The starting design was an antibody Fv that sat against the strands and neighbouring loops of a MaoC-like domain-containing protein from Stappia.

Target sequence: MTGPSFSGVPAVGTTFEPTRLTIIDAEAVAAYARASGDNNPIHLDEAAAKKAGLDGPIAHGMLMMGRLEAPVREWLPGWRITRLQVRFMRPLAVGGGLSIAGRVAKADTRGTSAHLILRLMLRDGDGNPLAVGEADLTDLREA

Starting design: VH: QVQLQESGPGLVKPSETLSLTCTVSGFSVVSRAWHWVRQAPGKGLEWLGVILKSGKTKYNTPFTSRLTISVDTSKNQFSLKLSSVTAADTAVYYCARFYDNYLDHWGQGTLVTVSS VL: EIVLTQSPDFQSVTPKEKVTITCRASQSVFDYLHWYQQKPDQSPKLLIKHASQLDSGIPSRFSGSGSGTDFTLTINSLEAEDAATYYCQQGFYNRLTFGQGTKLEIK

Folding the sequences together gives this model.
């Protein structure tokens, strides 16, 4: 045997059941706007959102990003998230449903630590794709 | 065991409406999205459309004015109607179950010929 | 629309040879690229999902690779029963497109 054996590393193709995220409502958006300084009215004001061609206010992209780490940690306790990247295809309406599902797209055990790449899919309350993401994780356990 | 079976007339006259039904066994029709795909003799696979769990539909662009996909929950079936058919619509028609973003189960297919 | 282009369109092959089929997407589909096998007069059968994951019951001589826009299906040591037409498919945005197909025949 030329290298360490990594037990407990999920196989490529392992899926995690979709997790429904806490609704991002107007109060959450307003709090985020105050804390971040991103006060673009498309997040806060229905008339401004409609003038911009939206059906109503939309959640901040970075606020949505901040909600994604918790389910990944719950799926893979003991792993460190080293990168989280998401490409949004559509905005999320304030008050709209959001869920996240994931699967192991790559697993690499060749080095002194194990690495995973997860494929993430975000869906709105109707189940339609909203965003595609990728999470890179490193096993914190010794090789 | 999930099984899908297409049924409907094998011969349709030009200008009429092609109507097919997919009967789903071993799985609830409301639990997934469902697709129709066709294949003209000697040709490749052509996607027609999907009905999502929400009941919303998406149709391939050439078919948007002629295609209707619907679900009958009481019969555990979904259906395809293609209006104003021509000889170019002669094909084997498949129904299929959508899982994630691929088709994990297919029907046996049914040949529909458009001819006078 | 995401266009999938397969290569080659047709290949005549000898048993036990390695066969490679490619699929190129007109824009990134990440790893949402799938392969189907269709034998004469049969329905398509799911072979590989998410670029590289074999579906249940598929022989290990089949493998897939790639991500983004460039994908490959490989048959290691071809068997006579592998004579079929192979299709790649993407389902990004719940709208499907298929490659034009690659027909494999046994010499």

Binder residues are marked HC (heavy chain) or LC (light chain) and numbered sequentially along each chain, not by an antibody scheme. All structures and changes in binding described here were predicted, not measured.

The LC supplied most of the starting interface. LC F30, Y32 and F92 lay over a patch formed by target R87, M89, R119, M121 and V132. LC D31 formed salt bridges with target R103 and R119, and LC H50 rested against R103 and hydrogen-bonded to it. HC K56 paired with target D126 in a loop.

## Step 1: LC Q53M

After LC Q53M, the binder was predicted to hold the target more loosely than the baseline, the best design so far. The CDR-L2 glutamine had only grazed target G13, and the variant could not be placed reliably. So marginal a contact did not explain the loss. Glutamine stayed.

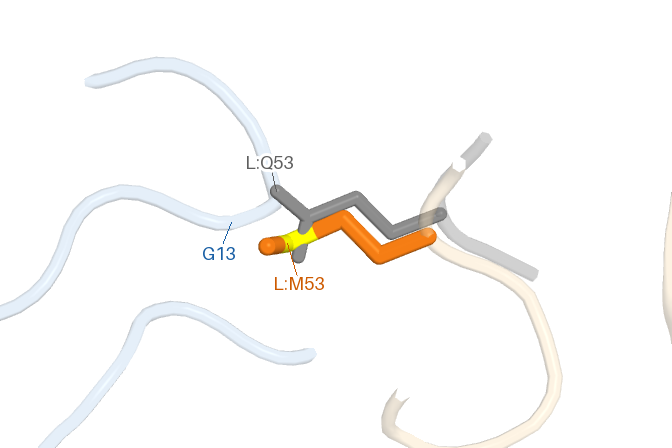
LC Q53M near target G13, with the old side chain gray, the new one orange and the target's residues blue. Each close-up shows one of several predicted models, with close polar atoms joined by dashes; some don't hold up in repeat predictions, and the text doesn't count them.

## Step 2: LC F30Q

Predicted binding by the LC F30Q variant trailed far behind the baseline's. The CDR-L1 phenylalanine had lain against target R87 and V132, and with glutamine no dependable pose emerged. A flexible polar amide was probably a poor replacement for a ring covering valine and the flank of arginine. Phenylalanine was retained.

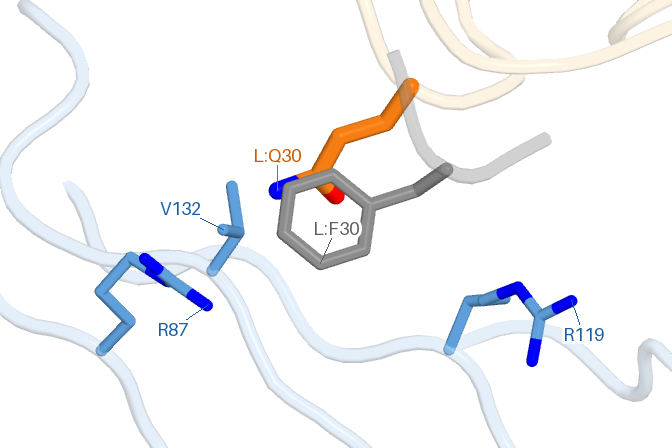
LC F30Q with target R87, R119 and V132.

## Step 3: HC N101T

The HC N101T variant's computed affinity was far higher than the baseline's. In CDR-H3, asparagine had made no lasting contact, and threonine merely brushed target R123. More changed elsewhere: HC D100 gained a backbone hydrogen bond to target R123, HC K56 settled against target D126, and LC N94 hydrogen-bonded to target N128. The β-branched threonine may have worked indirectly, by shaping its loop. This variant became the baseline.

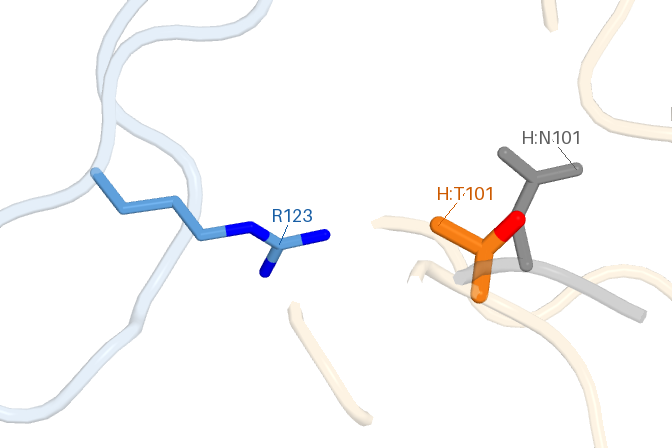
HC N101T beside target R123.

## Step 4: HC T101V + LC D31L

Against the target, HC T101V + LC D31L was predicted to perform far worse than the baseline. Valine removed the hydroxyl from a residue near target R123, while leucine removed the CDR-L1 charge that had paired with target R103 and R119. The complex could not be modelled with confidence. Losing the salt bridges was a plausible cause, but neither substitution was tested alone, and both were dropped.

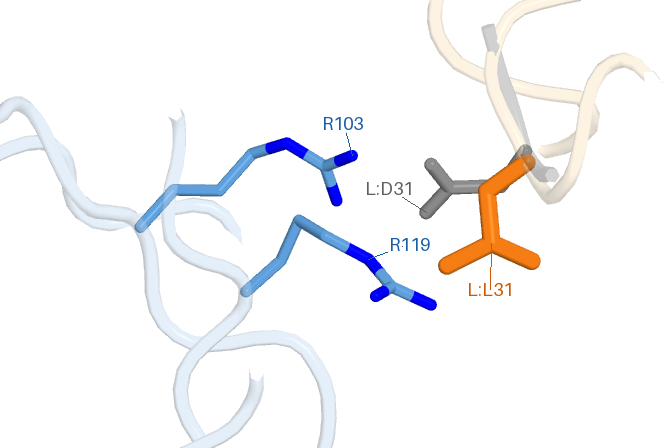
LC D31L laid onto the earlier design's pose, with target R103 and R119.

## Step 5: HC S28P

For HC S28P, modelled binding was on par with the baseline. Neither serine nor proline at this CDR-H1 position engaged the target consistently, which probably explained the tolerance. Serine stayed.

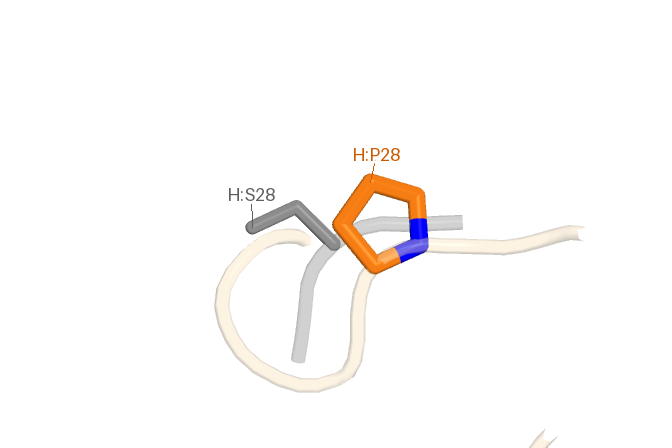
HC S28P, with no target residue close enough to be drawn.

## Step 6: LC F92L

After LC F92L, the binder was expected to grip the target more tightly than the baseline did. The CDR-L3 phenylalanine had touched target M89, M121 and V132, whereas leucine kept only M89. A smaller hydrophobic side chain may have fitted more comfortably, though the contacts alone did not account for the gain. Leucine was carried forward.

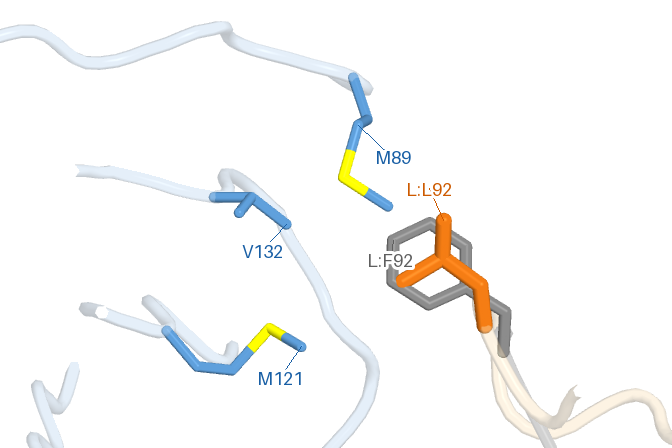
LC F92L with target M89, M121 and V132.

## Step 7: LC H50Y + LC R95P

Computed binding by LC H50Y + LC R95P surpassed that of the baseline. In CDR-L2, tyrosine still leaned on target R103 but lacked histidine's hydrogen bond. In CDR-L3, neither arginine nor proline made a persistent contact, yet their neighbours' contacts changed. LC L92 now also reached target M121, P129 and V132, while LC N94 lost its hydrogen bonds to target N128 and the G127 backbone.

Proline restricts the backbone and may have reshaped the loop in favor of nonpolar packing, but this step alone could not apportion credit. Both substitutions entered the baseline.

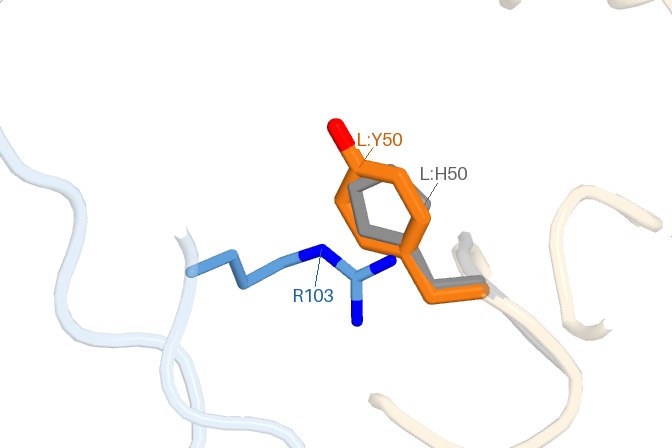
LC H50Y beside target R103.

## Step 8: LC Y50H

The predicted affinity of the LC Y50H variant seemed about the same as the baseline's. Histidine restored the hydrogen bond to target R103 without evident benefit, so either ring apparently served. Because this variant kept LC P95, it pointed to proline as the likely source of the previous gain. The baseline kept tyrosine.

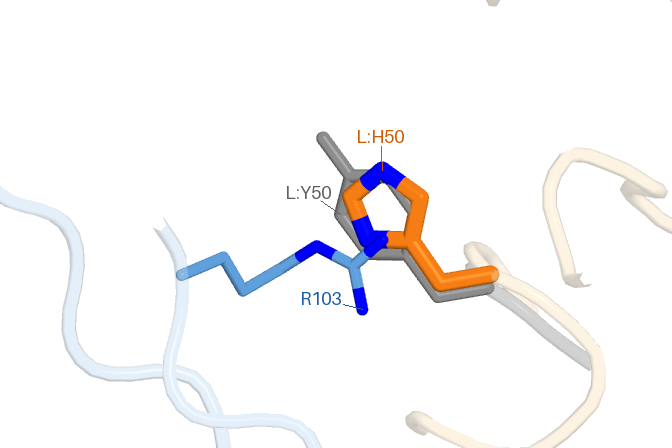
LC Y50H beside target R103.

## Step 9: HC K56N

The HC K56N variant performed on par with the baseline in the predictions. The CDR-H2 lysine had lain against target D126 and formed a salt bridge with it, and asparagine offered a hydrogen bond instead. A neutral polar partner appeared sufficient for this aspartate. Lysine remained.

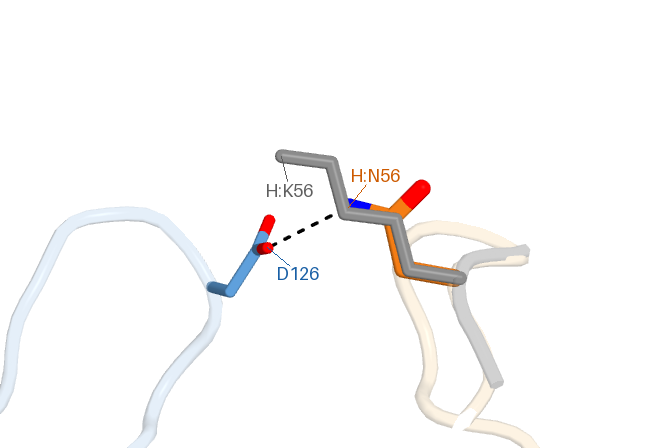
HC K56N beside target D126.

## Step 10: HC S54R

With HC S54R, computed binding was level with the baseline. The CDR-H2 serine had made no stable contact, while the longer arginine hydrogen-bonded to the backbone of target G125. Such a bond may barely repay the cost of ordering a flexible side chain and displacing water. The substitution was not kept.

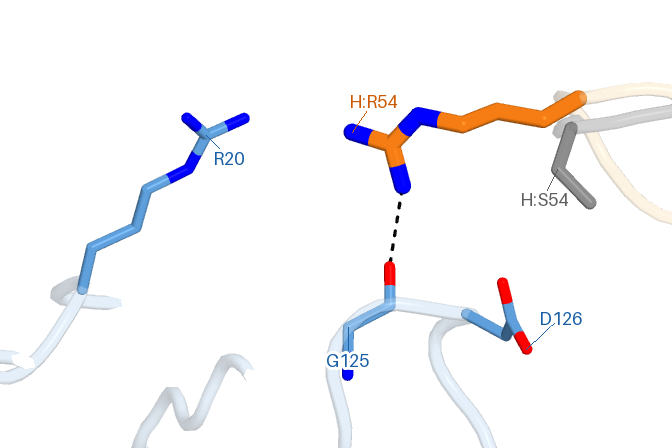
HC S54R with target R20, G125 and D126.

## Step 11: HC S54G + LC Y32D

After HC S54G + LC Y32D, the modelled hold on the target was far looser than the baseline's. HC position 54 had no regular contact before or after. In CDR-L1, tyrosine had covered target R119, M121 and V132, and aspartate exchanged that packing for a salt bridge to R119. The missing ring was the likelier cause, although glycine could also have loosened CDR-H2. Neither was carried forward.

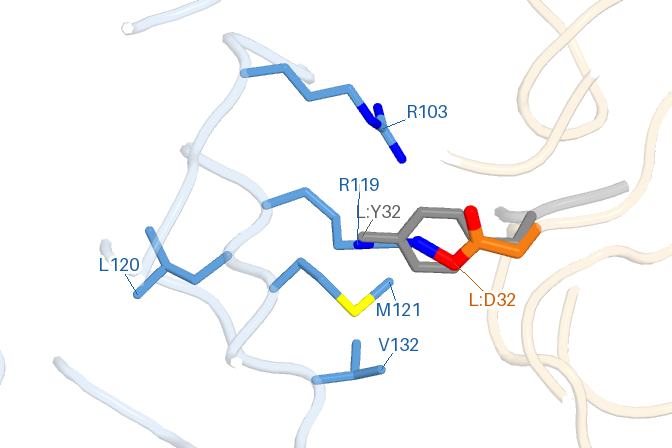
LC Y32D with target R103, R119, L120, M121 and V132.

## Step 12: HC D100S

Predicted binding by HC D100S fell short of the baseline's. The CDR-H3 aspartate had held target R123 through both a backbone hydrogen bond and a salt bridge. Serine preserved only the backbone bond, suggesting that the charge pairing mattered. Aspartate stayed.

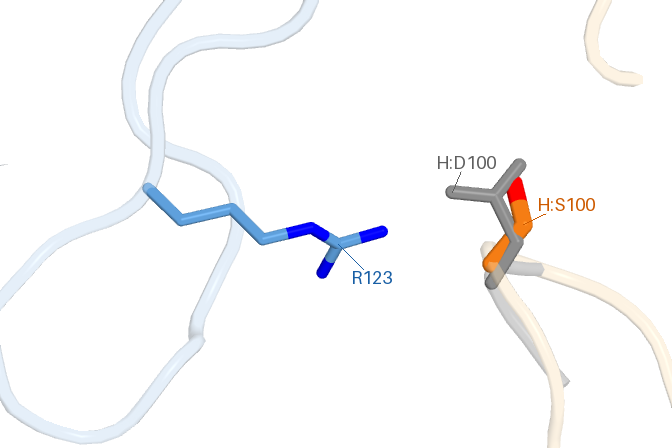
HC D100S beside target R123.

## Step 13: HC D100E

The HC D100E variant's expected affinity was lower than the baseline's. Glutamate kept the negative charge and the backbone bond, yet it too lost the salt bridge to target R123. Its extra methylene probably misplaced the carboxylate, so charge alone did not seem enough. Aspartate was again retained.

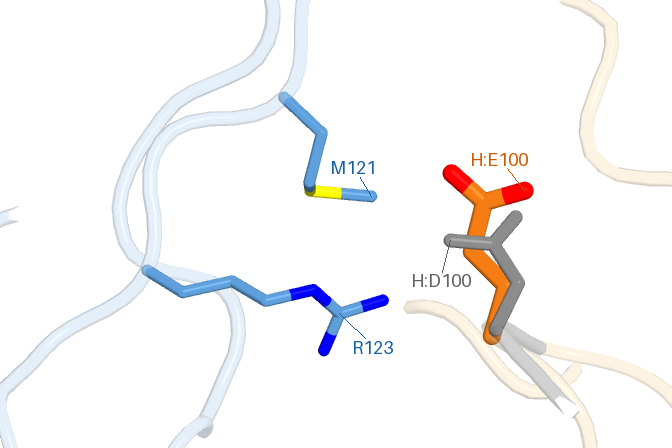
HC D100E with target M121 and R123.

## Step 14: HC L52I + LC F30Y

HC L52I + LC F30Y was predicted to perform about as well as the baseline. In CDR-H2, leucine had skimmed target D126 and N128, and isoleucine sat more firmly against D126. In CDR-L1, tyrosine kept phenylalanine's contacts with target R119 and V132 but lost R87. The substitutions may each have been neutral or may have offset one another. Neither was adopted.

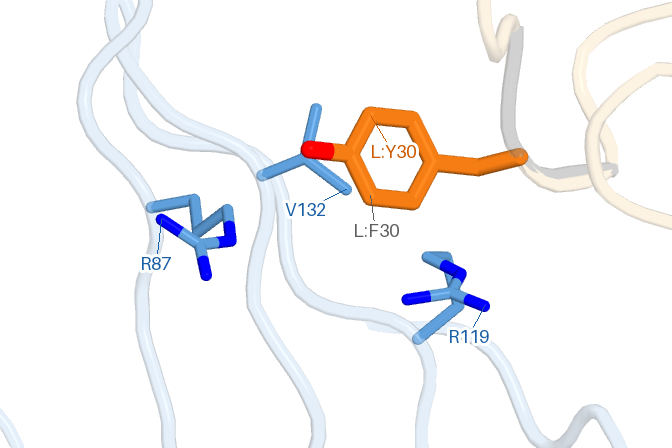
LC F30Y with target R87, R119 and V132.

## The resulting design

The best design overall carried HC N101T + LC F92L + LC H50Y + LC R95P. Its predicted binding was far better than the starting design's, and its interface was modelled with confidence.

Final design: VH: QVQLQESGPGLVKPSETLSLTCTVSGFSVVSRAWHWVRQAPGKGLEWLGVILKSGKTKYNTPFTSRLTISVDTSKNQFSLKLSSVTAADTAVYYCARFYDTYLDHWGQGTLVTVSS VL: EIVLTQSPDFQSVTPKEKVTITCRASQSVFDYLHWYQQKPDQSPKLLIKYASQLDSGIPSRFSGSGSGTDFTLTINSLEAEDAATYYCQQGLYNPLTFGQGTKLEIK

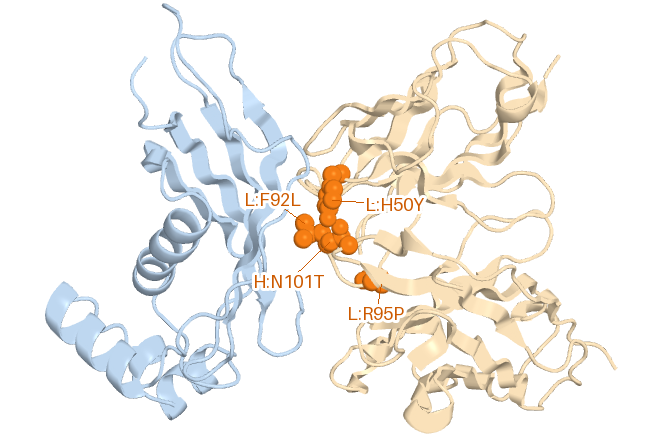
The whole final complex, with the target pale blue, the binder pale orange and the side chains that differ from the start as orange spheres.

The predictions favored nonpolar cover over target M89, M121 and V132: aromatic rings at LC 30 and 32 and leucine at LC 92, with LC Y93 also against M89. They favored acidic partners for the surrounding arginines, specifically aspartate at HC 100 for target R123 and probably aspartate at LC 31 for target R103 and R119. Threonine at HC 101 and, by inference, proline at LC 95 helped with little or no direct contact. LC 50 accepted histidine or tyrosine, and HC 56 lysine or asparagine.

The predictions argued against trading the CDR-L1 rings for non-aromatic polar side chains, neutralizing the interface aspartates, lengthening HC D100, or placing methionine at LC 53. An added hydrogen bond was not, by itself, a reason to expect tighter binding.